User: The target is UPF0235 protein Meso_3232, from Alphaproteobacteria.

Target sequence: MPPSSWSRRSKNGIEIFVRLTPKSSSDAIEGVTEGPDGQAFLKARVRAIPEAGKANEALERLLASALGVPRRDVAVSSGAASRRKTVSITGDAAPLIASLDTIAEKRQGGGASAET

Starting nanobody, numbered sequentially along the chain: QVQLVESGGGLVQPGGSLRLSCAASGFTFDSYNMNWVRQPPGKGLEWVSGINYKGTIITYADSVEGRFTIIRDNDKKMVYLQMTSLKTEDTAVYYCARESGDDDPPPDGGPVVEGQGTQVTVSS

Co-folded model of the target and the binder:
């Protein structure tokens, strides 16, 4: 199995494939899921409503915080009005992928890490 | 009802410039990525440029990069295409298109053409 089928390298960093649930009770990364077409996604949820780009901005903040990267280095690049999104993350690809894999593995165990 | 109204086309000589405008209404504009696509005479739709929902990611087709600039103004709900160094090969009907969302039924999630377009003709 490839180590990360929900991400790919790009010229300035990486792109990740996310399925976002907006208008939720929490902002959280929920691990990896597979869609009906076999594409893997990082699941995430945000409290923000899906209007005026608010959910996208909340997702960008959540990912920037989880990865420890500047907010400006994270941007939704496709799927702005869809739950299935591509997020562009600027930076060194190898450390970013390693951090994402660690974050996804901690969440695959069935529950968010019980963070408040 | 979603409306995208393109304008600013016209007849221009090679090397000339035009600025296309797209006025959007009927949807939450700043939740959508926007694109310009064009249809040259006798051909299918060709993607030209895209800009993400807040304008921080911009992409161009190789054939127009360096000559065209996409701009969005979320306050005015407008998308623009500034075209310079126009070539005869740029002759087409130009459409503003939004990227589909979950509530917009194109099956592949690609750009949705909803307006009448604006004709650009580059000819001496």
């Amino acid at each position: 199995m490839p180590p990360s089928s929900w991400s790919r390298r790009s010229k300035n960093g990486i792109e990740i494939f996310v399925r976002l649930t907006p208008k939720s009770s929490s902002d959280a990364i929920e691990g990896v899921t597979e869609g009906p077409d076999g594409q893997a996604f990082l699941k995430a949820r945000v409290r923000a409503i899906p209007e005026a780009g608010k959910a996208n901005e909340a997702l960008e903040r959540l990912l920037a915080s989880a990865l420890g990267v500047p907010r400006r280095d994270v941007a939704v690049s496709s799927g702005a009005a869809s739950r299935r999104k591509t997020v562009s993350i600027t930076g060194d690809a190898a450390p970013l992928i390693a951090s994402l894999d660690t974050i996804a593995e901690k969440r695959q165990g069935g529950g968010a890490s019980a963070e408040t | 009802q979603v409306q995208l109204v393109e304008s600013g086309g016209g007849l221009v000589q090679p090397g000339g410039s035009l600025r296309l405008s797209c006025a959007a209404s009927g949807f939450t504009f700043d939740s959508y990525n926007m694109n310009w696509v064009r249809q040259p005479p006798g051909k299918g739709l060709e993607w030209v440029s895209g800009i993400n929902y807040k304008g921080t990611i911009i992409t161009y087709a190789d054939s127009v990069e360096g000559r065209f600039t996409i701009i969005r103004d979320n306050d005015k709900k407008m998308v623009y295409l500034q075209m310079t160094s126009l070539k005869t090969e740029d002759t087409a009907v130009y459409y503003c298109a939004r990227e589909s969302g979950d509530d917009d039924p194109p099956p592949d999630g690609g750009p949705v053409v909803e307006g009448q377009g604006t004709q650009v003709t580059v000819s001496s």

Every structure and every effect on binding here is computed rather than measured. What happens with Y53F and D102E together in the nanobody?

Advisor: The variant scores far below the start. In the starting binder, Y53 in CDR2 hydrogen-bonds to target E60, while D102 in CDR3 holds the target loop from A81 to R83 through hydrogen bonds and a salt bridge to R83. The variant has no reliable bound structure, so its contacts are unknown, and this pair alone cannot show which substitution is responsible.

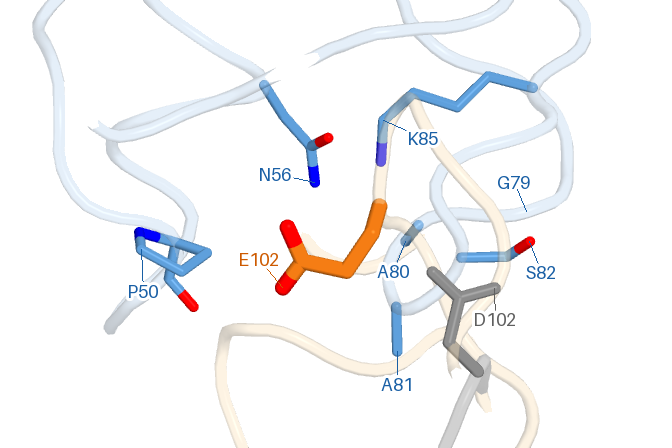
D102E, laid onto the starting pose near target A80, A81 and S82, with the old side chain gray, the new one orange and target residues blue. The close-ups each come from a single predicted structure, whose polar contacts are dashed; the text counts only contacts that most of the models share.

User: And Y53F by itself?

Advisor: Predicted affinity again decreases sharply. Binder Y53 lies against target G53, V76, A80 and the helix residues N56, E57 and E60. Phenylalanine keeps the ring but lacks the hydroxyl, and the variant cannot be placed on the target with confidence. This suggests that the hydrogen bond to E60 is an important anchor.

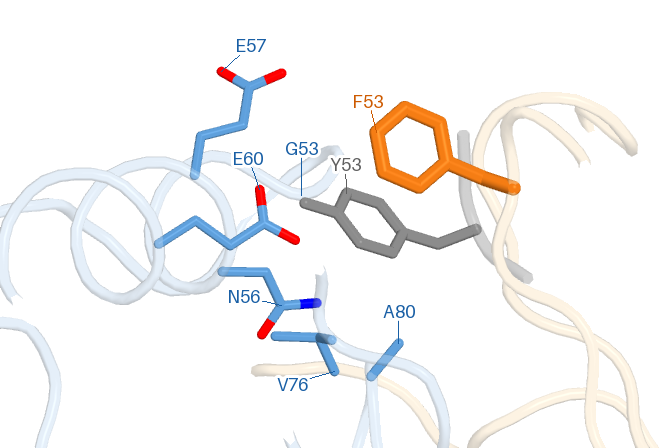
Y53F among target G53, N56, E57, E60, V76 and A80.

User: What about S31Y with D102Y?

Advisor: This is a much poorer predicted binder than the start. Binder S31, in CDR1, hydrogen-bonds to the backbone of target A52, G53 and A81. Tyrosine may be too bulky there, and at 102 it removes the charge that pairs with target R83. Either could matter, but there is no dependable pose to check.

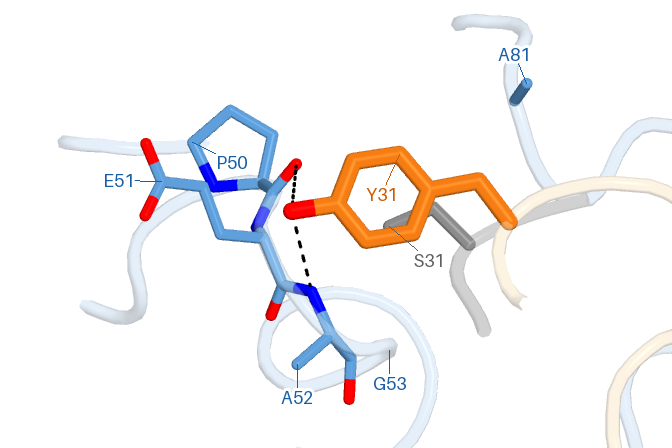
S31Y beside target P50, E51, A52, G53 and A81.

User: How does D108R fare?

Advisor: The modelled interaction gets much stronger, and this variant becomes the incumbent, the design that further substitutions build on. Neither aspartate nor arginine at this CDR3 position keeps a stable contact with the target, so the contacts do not explain the gain. The charge reversal might act through the loop's shape or the binder's overall charge.

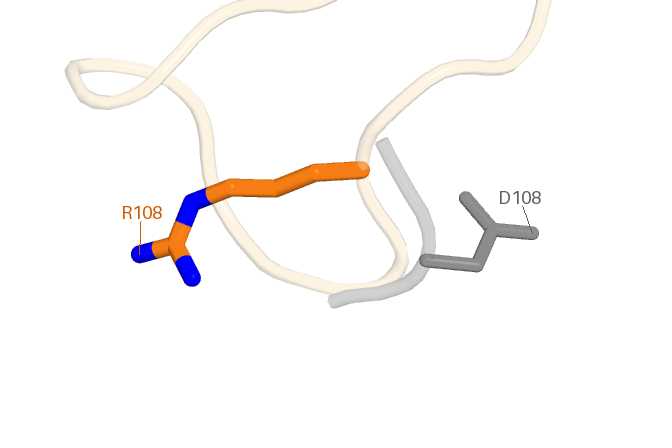
D108R, with no target residue close enough to be drawn.

User: With R108 in place, what do G101S and D102N do?

Advisor: Together they are expected to hurt binding. Binder S101 rests against target A81, which the glycine only grazed. N102 has a backbone hydrogen bond to target S82 but loses the aspartate's bonds to A81 and R83, including the salt bridge. Binder D103 picks up contacts with R83, while Y53 loses a hydrogen bond to the backbone of target E57.

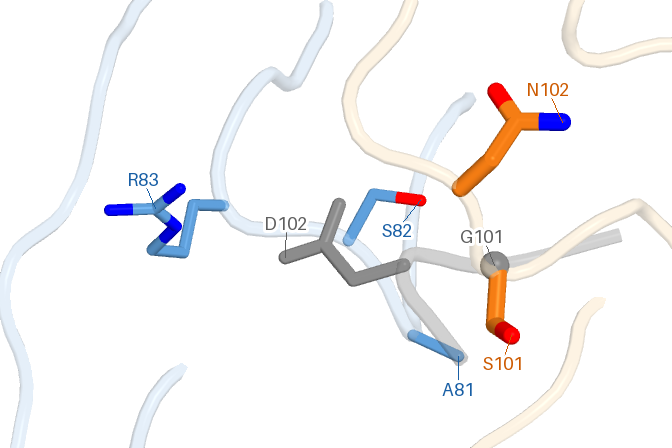
G101S and D102N alongside target A81, S82 and R83.

User: What if D102N is made alone?

Advisor: It scores far below the incumbent. The amide is about the size of the aspartate it replaces, yet is again left with just a backbone hydrogen bond to target S82, so the charge probably matters. Binder D103 reaches target S82 and R83 without making up the loss. The milder result of the pair suggests that G101S cushions this substitution.

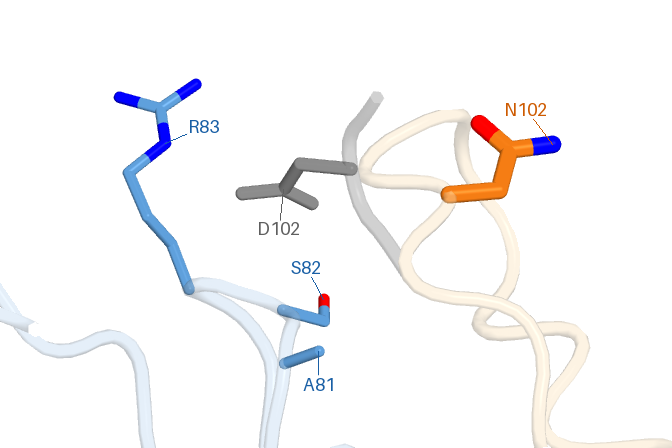
D102N facing target A81, S82 and R83.

User: How about N33T?

Advisor: Predicted affinity decreases greatly. Binder N33, in CDR1, hydrogen-bonds to the backbone of S77 in a target strand. Threonine is shorter and branched, and may be unable to reach it, though the variant gives no trustworthy pose to confirm this.

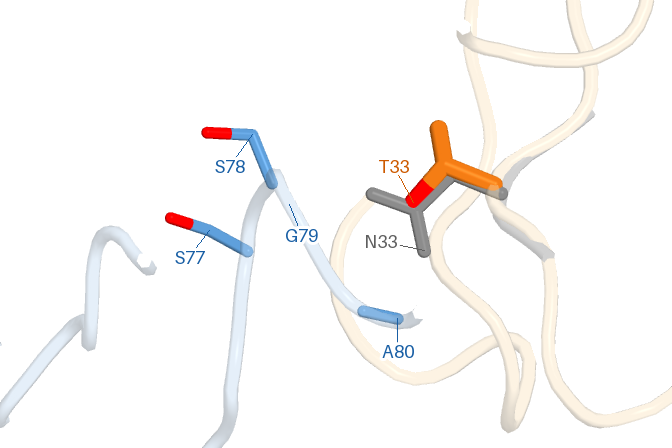
N33T near target S77, S78, G79 and A80.

User: What does G101H do?

Advisor: It makes the modelled interaction much weaker. Where glycine hardly meets the target, histidine presses against A81 and hydrogen-bonds to its backbone. However, binder D102 loses its backbone pairing with A81 and gains a backbone bond to target S82. A large side chain at 101 seems to shift its neighbour out of a better arrangement.

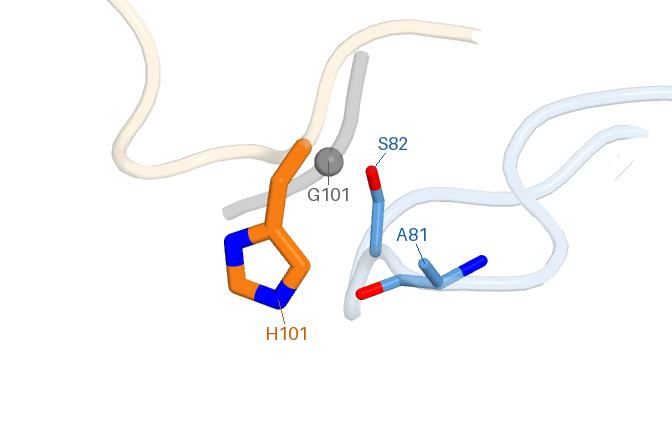
G101H next to target A81 and S82.

User: And D30S combined with T56S?

Advisor: The pair is expected to help binding, and both join R108 in the incumbent. Binder S30 sits against target A52 as the aspartate did, and S56, like the threonine, only brushes target A75. Binder T28 gains contact with A52, while the salt bridge from D102 to target R83 drops out of this model. These shifts do not clearly explain the gain, and neither substitution can be credited alone.

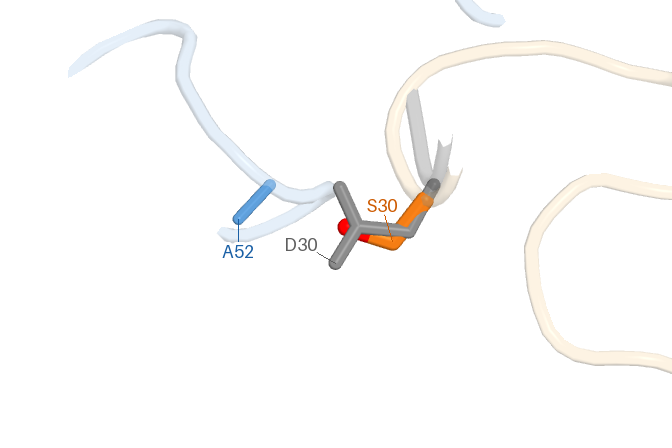
D30S beside target A52.

User: What is the effect of S31F on that design?

Advisor: The result is a far poorer predicted binder. Phenylalanine touches target P50 and A81, but gives up the serine's hydrogen bond to the backbone of target A52, and binder T28 loses its contact with A52. Position 31 appears to suit a small polar residue, which also fits the earlier variant containing S31Y.

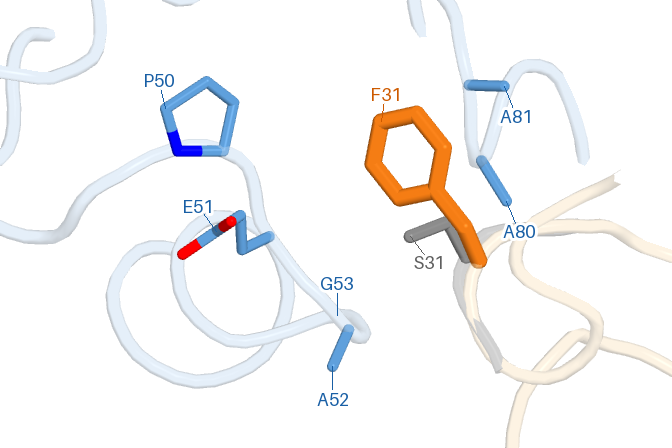
S31F among target P50, A52, G53 and A81.

User: What about I57Y?

Advisor: Predicted affinity increases, so Y57 is carried forward. The isoleucine in CDR2 lies across target A75 and S77, and tyrosine keeps both contacts while extending to S88. These small strand residues plausibly offer an open surface that a flat ring covers more fully.

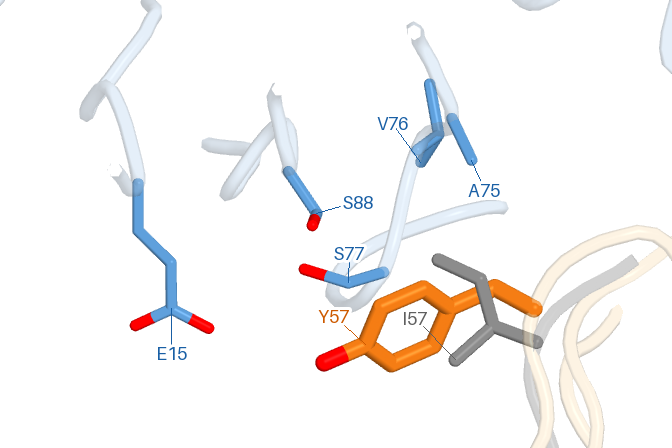
I57Y with target E15, A75, V76, S77 and S88.

User: How do Y32A and K54H do together?

Advisor: The variant scores below the incumbent. Alanine at binder position 32 loses the ring's contact with target A81. At 54, histidine replaces the lysine's salt bridge to target E60 with a hydrogen bond, and no longer puts a like charge near target R71. Binder S31 also gains a bond to the backbone of target G53. The lost packing, the lost ion pair or both may outweigh those benefits.

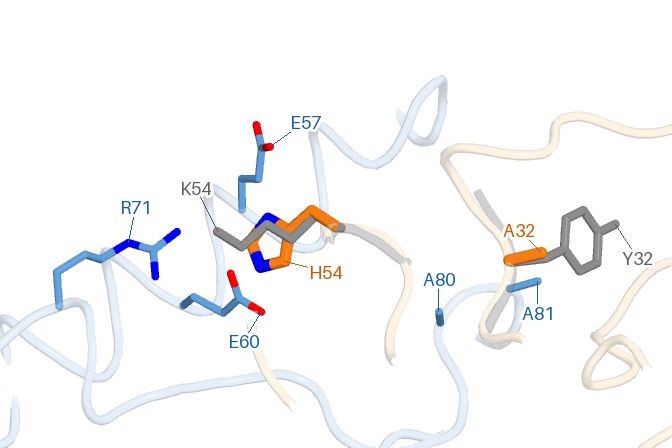
Y32A and K54H with target E57, E60, R71, A80 and A81.

User: And S100K?

Advisor: Predicted affinity is essentially unchanged, and the incumbent keeps S100. Neither side chain at this CDR3 position makes lasting contact with the target. Binder K54 is no longer close to target R71 in this model, with no evident benefit.

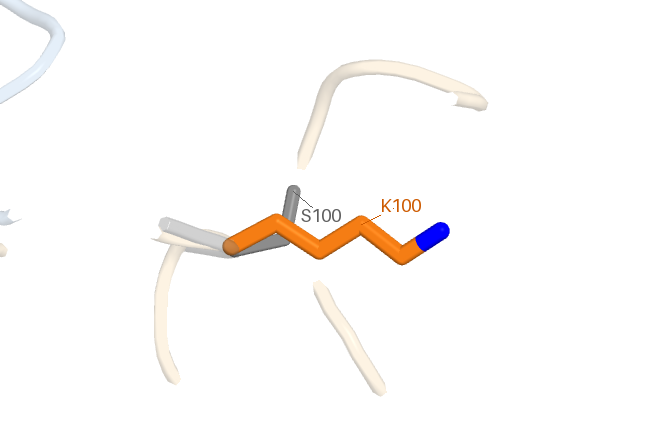
S100K, with no target residue near enough to appear.

User: What does D102N do in the present incumbent?

Advisor: The modelled interaction gets weaker. In this incumbent, binder D102 once more has its salt bridge to target R83, along with hydrogen bonds to A81, S82 and R83. Asparagine makes only a backbone bond to S82. Binder D103 forms its own salt bridge to R83, so a nearby charge apparently cannot replace the whole network.

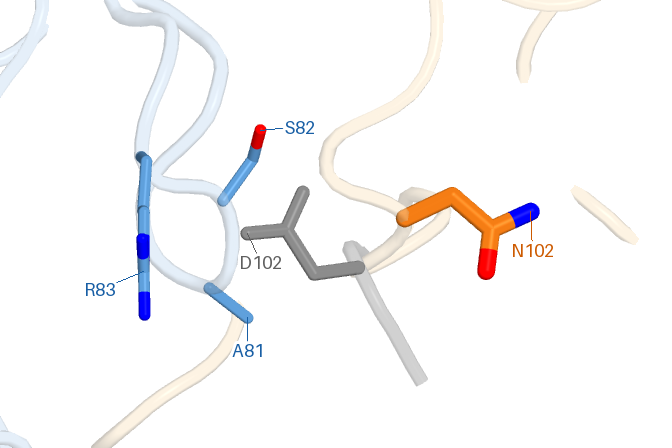
D102N beside target A81, S82 and R83.

User: How does Y53H compare?

Advisor: It is expected to hurt binding badly. Histidine still hydrogen-bonds to target E60 and touches N56 and A80, but it loses the tyrosine's packing against G53, E57 and E60, and its bond to the E57 backbone. Taken with Y53F, this implies that the site needs both the large ring and its polar tip.

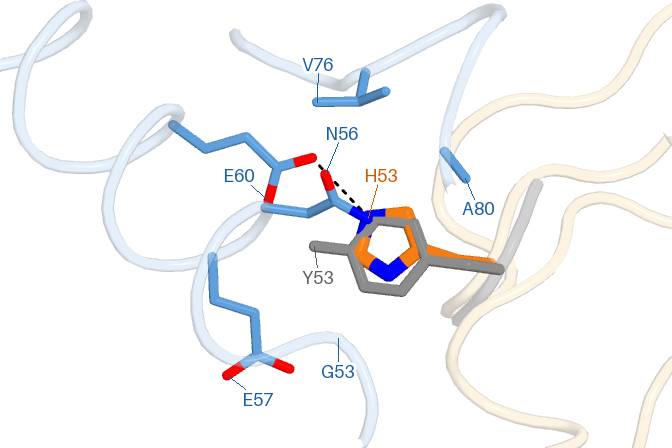
Y53H among target G53, N56, E57, E60, V76 and A80.

User: What happens with D102T?

Advisor: It gives a poorer predicted binder than the incumbent. Like asparagine, threonine makes a backbone hydrogen bond to target S82 and loses the links to A81 and R83. A neutral polar group seems unable to stand in for the carboxylate.

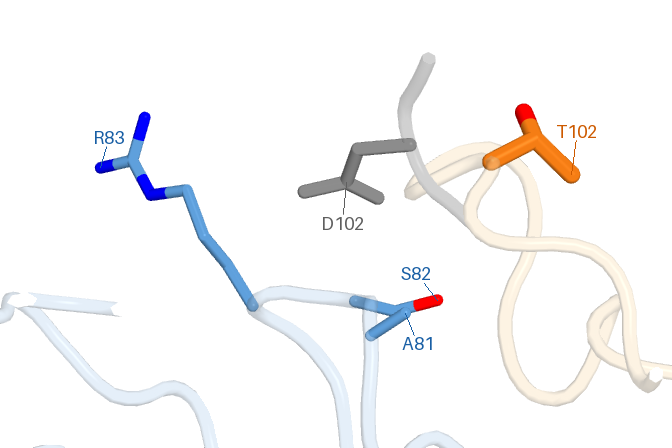
D102T near target A81, S82 and R83.

User: Which design comes out best overall?

Advisor: The incumbent carrying D30S, T56S, I57Y and D108R. It scores far above the start, and its interface is predicted with confidence.

Its sequence: QVQLVESGGGLVQPGGSLRLSCAASGFTFSSYNMNWVRQPPGKGLEWVSGINYKGSYITYADSVEGRFTIIRDNDKKMVYLQMTSLKTEDTAVYYCARESGDDDPPPRGGPVVEGQGTQVTVSS

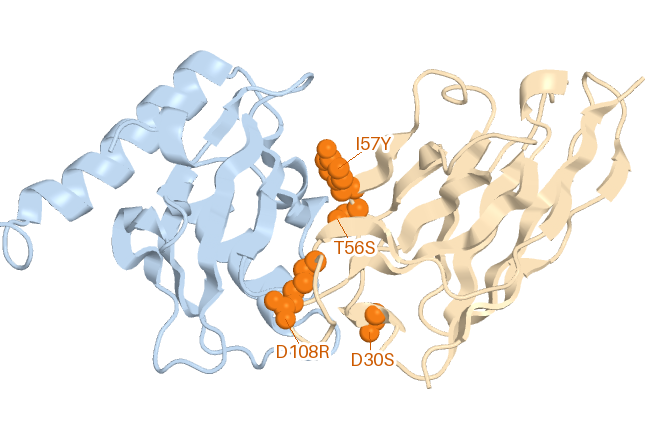
The whole final complex, with the target pale blue, the binder pale orange and the side chains that differ from the start as orange spheres.

User: What does this target want from a binder?

Advisor: The predictions favor two anchors on the binder: tyrosine at 53, packed against the target helix and hydrogen-bonded to E60, and aspartate at 102, holding the target loop from A81 to R83. Around them, the polar side chains of binder S31, N33, N52 and E99 hydrogen-bond to the target's backbone, although no variant tests the last two.

They also favor tyrosine over isoleucine at 57 to cover the target's strands, and keeping Y32 and K54, which are only tested together. Arginine at 108 and the serine pair at 30 and 56 are expected to help, for reasons the contacts leave unclear.

The predictions argue against bulky residues at 31 or 101, threonine at 33, a smaller or hydroxyl-free ring at 53, and a neutral residue at 102. New contacts look most useful when they leave the existing hydrogen bonds to the target's backbone in place.